Biochemist: What is the target, and where does the binder sit?

Structural biologist: It is a TIGR02444 family protein from Photobacterium, possibly just one domain of it. A 73-residue minibinder lies across a largely helical surface with aromatic, aliphatic and charged side chains. Every structure and binding outcome here is predicted by computer, and none is measured.

Biochemist: The target sequence is: MPTANTFEQHAFAHQAFWDFSYDHYFKADVEAACLALQTFHHGSVNFALLMLWLDSQHVILSADQRHRLQQSLQPTDGLLQDYRAMRRALKPQLDDAGYQQLKDFELKVERQQQHDLIAHLNQMTLQAVTPDEPATNLARYCQSIGALALMDKLLAR

The starting binder, our first reference, is: DALARIFSLLSGSLKTEFVQLIRDLARRFGGDPEEFPRKVERIFERARRRRDDDDDDDDDNGFFARMRSRRRR

Structure prediction before any mutation:
Amino acid sequence: MPTANTFEQHAFAHQAFWDFSYDHYFKADVEAACLALQTFHHGSVNFALLMLWLDSQHVILSADQRHRLQQSLQPTDGLLQDYRAMRRALKPQLDDAGYQQLKDFELKVERQQQHDLIAHLNQMTLQAVTPDEPATNLARYCQSIGALALMDKLLAR
Amino acid sequence: DALARIFSLLSGSLKTEFVQLIRDLARRFGGDPEEFPRKVERIFERARRRRDDDDDDDDDNGFFARMRSRRRR
């Protein structure tokens, strides 16, 4: 009977993470902070959004769990960097519809990255924090890449 | 090399979609579709070697920029 973890561990749905990300990204200065995170701190926007989302769910990752999730992103972060460079290089040679197709596919890769993160997360045994304890996933991530100054904007404060 | 790296990292259904994207763009580009992937490789390699340090503030750099749309408050 190999079903117990599957029942217990279906708590995180990719669609819910995607919907959270979309709604949150366009609040106040969040987009600007995400761009700064990506440009100046070499951070991953999807990872920061996941950390924020887990904090809102009162879930805390151990340092090892956070590191393993970050490592799972490395290939697709490289892919997205390469893809964006290609897209910018092709922009002068494509009509608007062709350039839009490049942007549309890029978003699909970003969505696949979220799916991959959720799949990895659902294989982990996670700890909840009590309502009285701060969830600190985003703060610890930002600290690790020198981006604590972005916290207020990432939180839409 | 760049296209091969991109292709190798995509999940299964996205590989198919990427191939179709390149074929569609080749038709829009107006050249020989069989040569378009090589042209893209050369463009990509040249851009990577230049170490582009221009700061571009256009909407193309945003993570969800495509979904932002023109919605206003």

How does a candidate with the binder substitutions Phe18 to Ala, Phe29 to Leu and Ile43 to Val compare?

Structural biologist: It ranks far lower, with no reliable placement on the target. All three side chains shrink. Phe18 normally rests against the target's Tyr83 and Phe105, and the other two against its Gln93, so lost packing is a plausible cause.

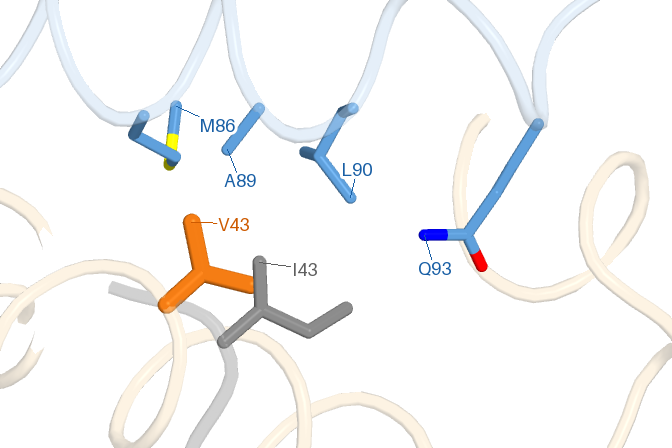
Ile43 to Val near target Ala89 and Gln93, with the old side chain gray, the new one orange and target residues blue. Dashes in these pictures mark polar contacts in a single prediction; the text follows the consensus of the predictions, so the two can differ.

Biochemist: What about Leu10 to Gly with Phe44 to Ala?

Structural biologist: The pair is computed to be unfavorable. Gly10 gives up the target's Leu79 and Phe105, while Ala44 keeps only target Met86, losing Asp82 and Ala85. Both probably leave hydrophobic surface uncovered.

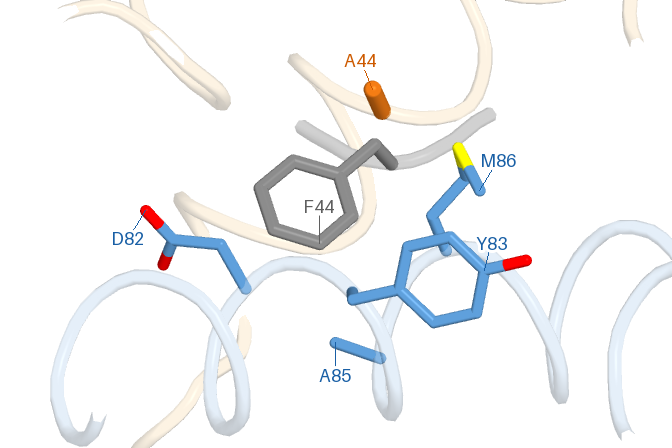
Phe44 to Ala beside target Asp82, Ala85 and Met86.

Biochemist: And Leu3, Phe18 and Arg68 each to Gln?

Structural biologist: That is computed to be strongly unfavorable, and no dependable pose emerges. Leu3 hardly reaches the target anyway, but Gln replaces both Phe18's ring and the charge that pairs Arg68 with target Glu31.

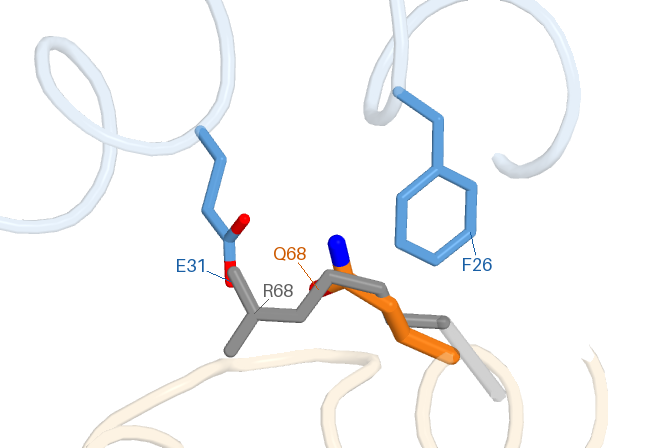
Arg68 to Gln near target Phe26 and Glu31.

Biochemist: Arg5 to Ile, Phe18 to Tyr and Phe64 to His?

Structural biologist: Far lower in rank, again without a trustworthy pose. Ile5 cannot keep the salt bridge to target Asp82, and both rings become more polar where they had met target aromatics. Phe18 changes in every unplaced candidate so far, though never alone.

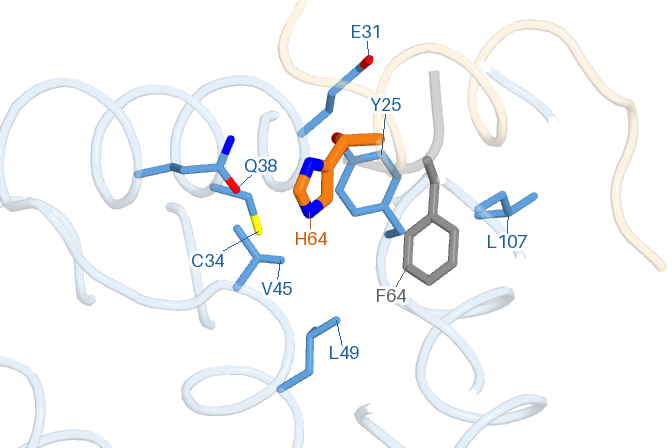
Phe64 to His near target Tyr25, Val45 and Leu49.

Biochemist: Suppose we take Leu9 to Phe, Glu17 to Leu and Phe29 to Leu.

Structural biologist: The candidate ranks lower. Phe9 still meets only target Leu79, and residue 29 trades target Gln93 for Leu94. Leu17 forfeits the salt bridge to target Lys108, which may contribute.

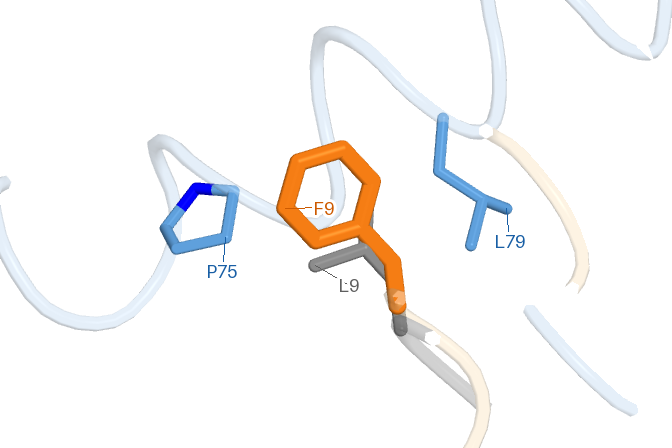
Leu9 to Phe beside target Pro75 and Leu79.

Biochemist: Glu17 to Met with Phe44 to Trp?

Structural biologist: The rank is essentially unchanged. Met17 lies against the target's Phe105 and Lys108, and Trp44 retains target Asp82 and Met86. So the salt bridge from residue 17 looks dispensable, at least when packing replaces it.

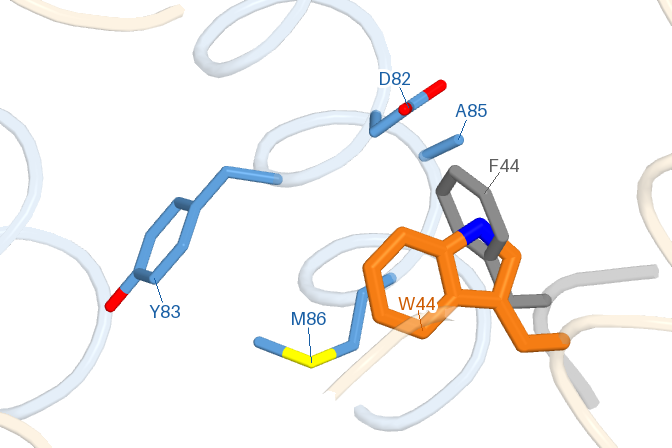
Phe44 to Trp near target Asp82 and Met86.

Biochemist: How about Phe29 to Lys, Asp56 to Glu and Phe63 to Gln?

Structural biologist: This ranks higher and becomes the reference, carrying all three forward. Gln63 keeps most of the ring's packing and adds hydrogen bonds to the target's Asn46 and Arg84, plus a backbone bond to its Gln38. An amide may suit this partly polar pocket. Lys29 and Glu56 merely graze the target. The pose also shifts, bringing binder Phe7 onto target Leu79, Tyr83 and Phe105, so the credit cannot be assigned.

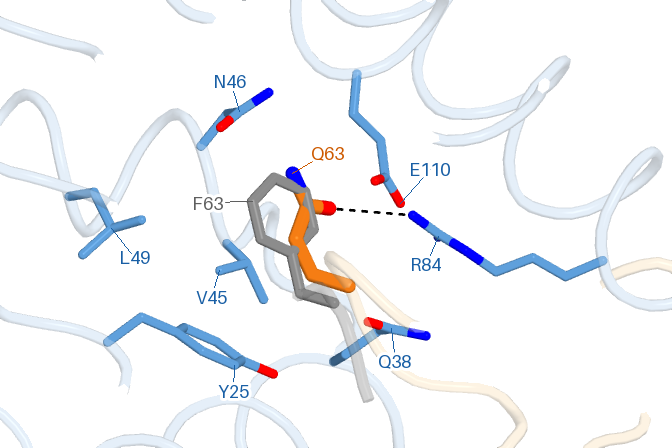
Phe63 to Gln among target Gln38, Asn46 and Arg84.

Biochemist: From there, Ala47 to Lys, Asn61 to Asp and Phe64 to Tyr?

Structural biologist: They are computed to be unfavorable, despite new bonds from Asp61 to target Arg88 and from Tyr64 to target Asn46 and Gln114. Residue 47 leaves target Asp82, and binder Arg51 loses its salt bridge there. Those losses may outweigh the gains.

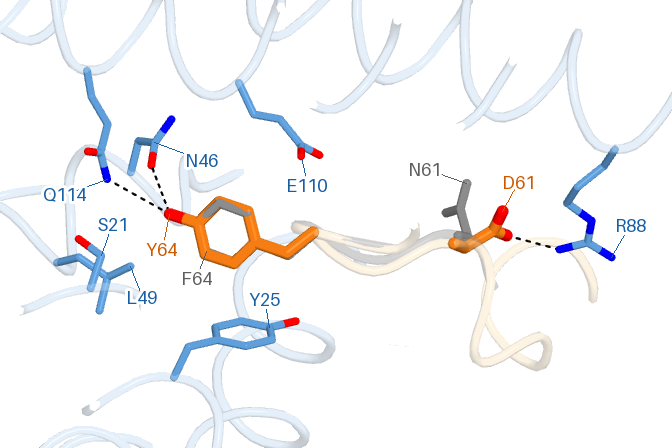
Phe64 to Tyr and Asn61 to Asp, with target Asn46, Arg88 and Gln114.

Biochemist: Leu14 to Phe with Gln63 to Tyr?

Structural biologist: That ranks below the reference. Phe14 adds contact with target Val109, but Tyr63 makes none of the glutamine's hydrogen bonds, and neighboring binder Phe64 loses target Glu110. This fits a preference for Gln over a ring at 63.

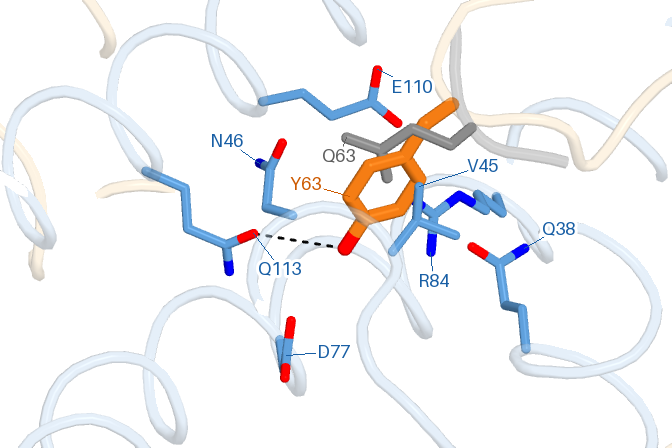
Gln63 to Tyr near target Gln38, Asn46 and Glu110.

Biochemist: What happens with Ile43 to Ala and Met67 to Trp?

Structural biologist: The pair is computed to be favorable, and both enter the new reference. Met67 in the fourth helix touches the target's Tyr22, Phe26 and Leu107; Trp67 also reaches its Trp18, Ser21 and Tyr25. The broad indole probably fills this aromatic pocket better. Ala43 keeps just target Met86, and its share is unknown.

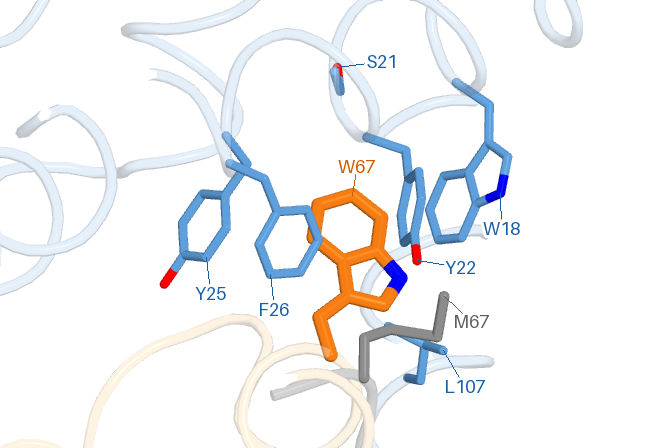
Met67 to Trp among target Trp18, Tyr22, Tyr25 and Phe26.

Biochemist: Lys39 to Met and Arg66 to Ala?

Structural biologist: The ranking stays about level, so neither is kept. Met39 touches target Gln93 without the former hydrogen bond. Ala66 drops the salt bridge to target Asp104, but binder Arg70 takes it up, perhaps compensating.

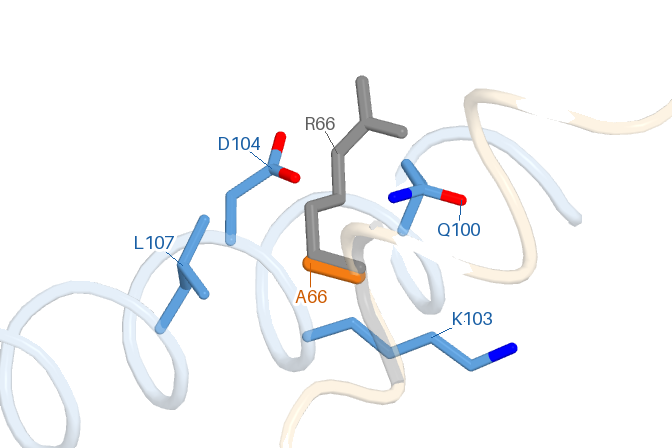
Arg66 to Ala near target Lys103, Asp104 and Leu107.

Biochemist: Phe7 to Ile with Leu25 to Phe?

Structural biologist: It ranks much lower. Ile7 no longer holds the target's Leu79, Tyr83 and Phe105. Phe25 keeps its target neighbors and adds Gln101, but binder Leu21 and Phe36 lose contacts nearby, which could reflect crowding.

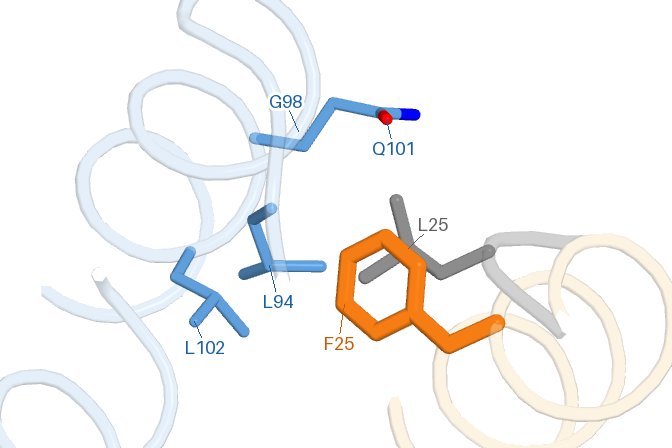
Leu25 to Phe beside target Leu94, Gln101 and Leu102.

Biochemist: Then Phe18 to Leu, Ala47 to Leu and Arg68 to Phe?

Structural biologist: These are computed to be highly unfavorable. Leu18 keeps target Phe105 but loses Tyr83, and binder Phe7 comes off the same patch. Leu47 moves from target Asp82 to Ala85 and Ala89, and Phe68 cannot make the arginine's hydrogen bond to target Tyr25. Suspicion again falls on replacing Phe18.

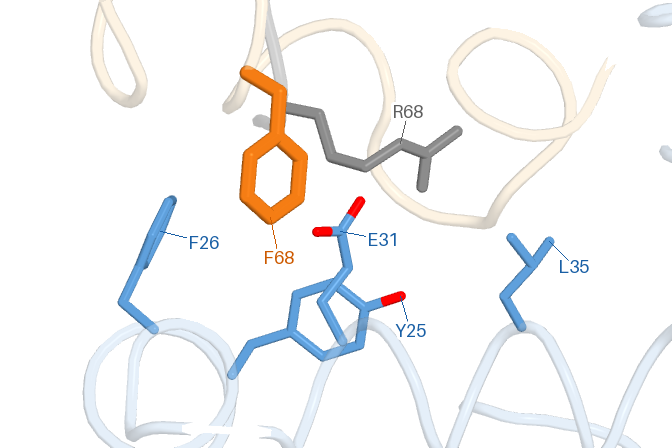
Arg68 to Phe near target Tyr25, Phe26 and Glu31.

Biochemist: Asp57 and Asp59 both to Glu?

Structural biologist: The prediction hardly moves. In the acidic loop, Glu57 newly reaches the target's Leu35, Thr39 and Phe40, while residue 59 stays on that leucine. The extra reach brings no evident benefit.

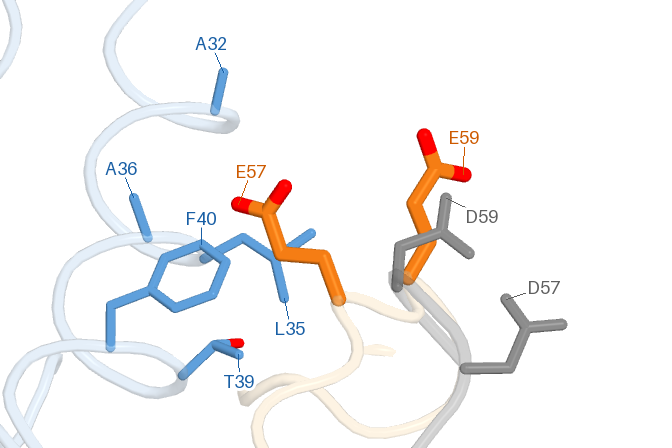
Asp57 to Glu and Asp59 to Glu near target Leu35, Thr39 and Phe40, with the old binder overlaid on the new pose.

Biochemist: Phe44 to Met with Arg71 to Lys?

Structural biologist: That ranks about even with the reference. Met44 still covers target Met86, and Lys71 preserves the salt bridge to target Glu31. Binder Phe7 loses its contacts while Arg5 and Ile6 gain some, so the first helix seems able to sit in different ways.

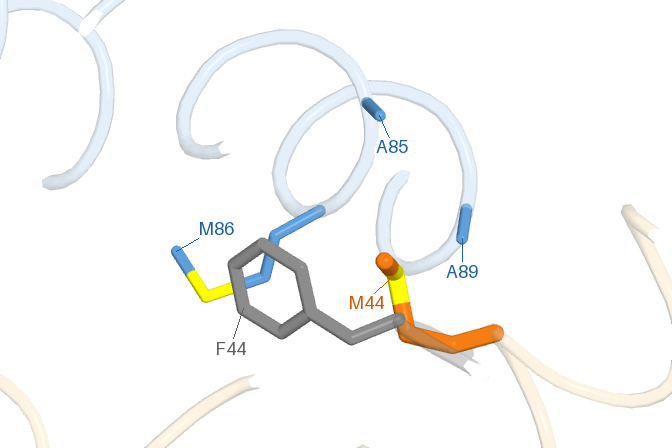
Phe44 to Met beside target Ala85 and Met86, with the old binder overlaid on the new pose.

Biochemist: Phe7 to Leu, Phe64 to Leu and Trp67 to Tyr?

Structural biologist: There is no clear change in rank. The pose shifts, Leu7 disengages and Leu64 only brushes target Glu31, while Tyr67 keeps the target's Trp18, Tyr22, Tyr25 and Phe26. The contacts don't explain this tolerance, but neither Phe7 nor Phe64 appears indispensable.

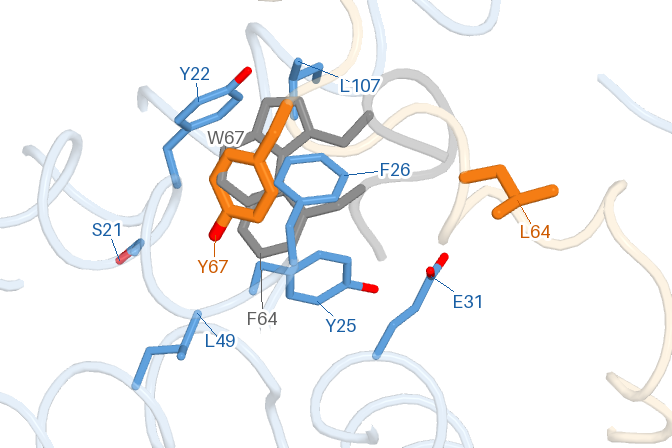
Trp67 to Tyr and Phe64 to Leu near target Tyr22, Tyr25, Phe26 and Glu31.

Biochemist: Leu14 to Ile and Ile22 to Glu?

Structural biologist: The combination is computed to be unfavorable. Ile14 loses target Gln112, Glu22 gives up a faint contact with target Leu102, and binder Phe18 slips off target Tyr83. Altered branching or the new charge may unsettle the second helix.

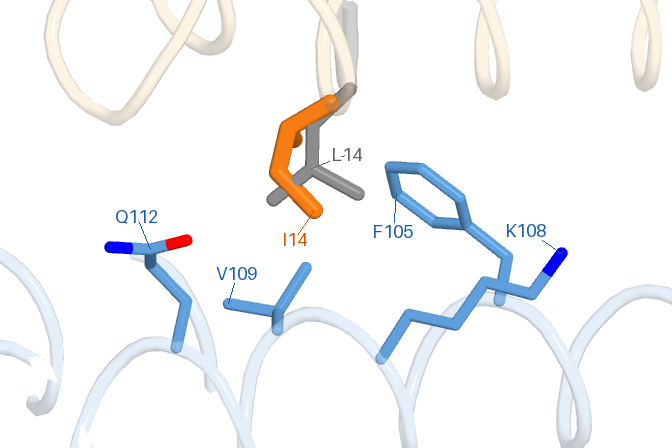
Leu14 to Ile near target Phe105, Lys108 and Gln112.

Biochemist: Leu10 to Met, Glu56 to Lys and Gln63 to Asn?

Structural biologist: This ranks lower. Met10 swaps target Val109 for Phe105, and Lys56 loses the salt bridge to target Arg88, whose charge it now shares. Asn63 bonds to target Tyr25 and Gln38 but misses Asn46 and Gln113, perhaps being too short.

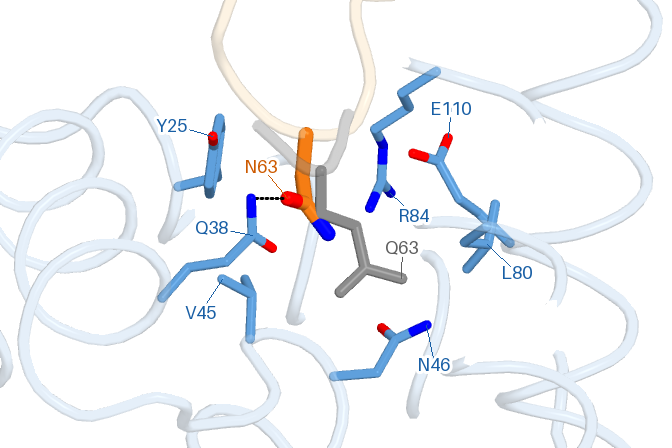
Gln63 to Asn near target Tyr25, Gln38 and Asn46.

Biochemist: Which design comes out best overall?

Structural biologist: The one combining Phe29 to Lys, Ile43 to Ala, Asp56 to Glu, Phe63 to Gln and Met67 to Trp. It ranks above the start, with a confidently predicted interface.

Its sequence is: DALARIFSLLSGSLKTEFVQLIRDLARRKGGDPEEFPRKVERAFERARRRRDDDDEDDDDNGQFARWRSRRRR

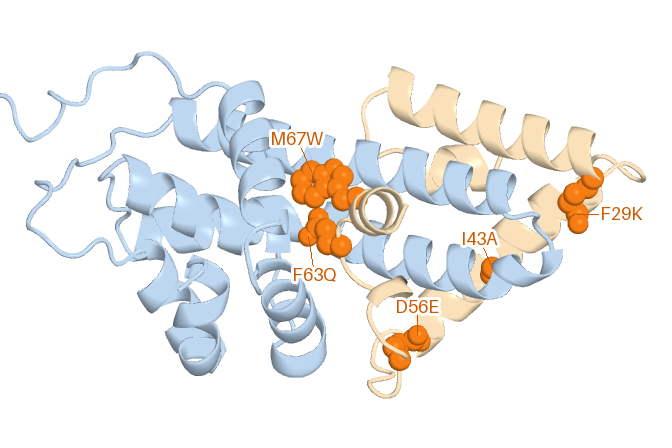
The final complex, with the target pale blue, the binder pale orange and substituted side chains as orange spheres.

Biochemist: So what does this target want from a binder?

Structural biologist: Substitutions always come in groups, so each preference is an inference. The predictions favor hydrophobic cover over the target's Leu79, Tyr83, Leu102 and Phe105, from binder Phe18 and leucines at 10, 14, 21 and 25. They favor a large aromatic at binder position 67, against target Trp18, Tyr22, Tyr25 and Phe26, and Gln at 63 for hydrogen bonding around target Gln38 and Asn46. Binder position 44 accepts Phe, Trp or Met over target Met86, and acidic loop residues complement the target's Arg87, Arg88 and Lys103.

Above all, the predictions argue against replacing binder Phe18, since every candidate that does so ranks far lower. They also discourage stripping binder positions 10 and 44 of their bulk together, putting Tyr or Asn at 63, and placing a more polar ring at 64.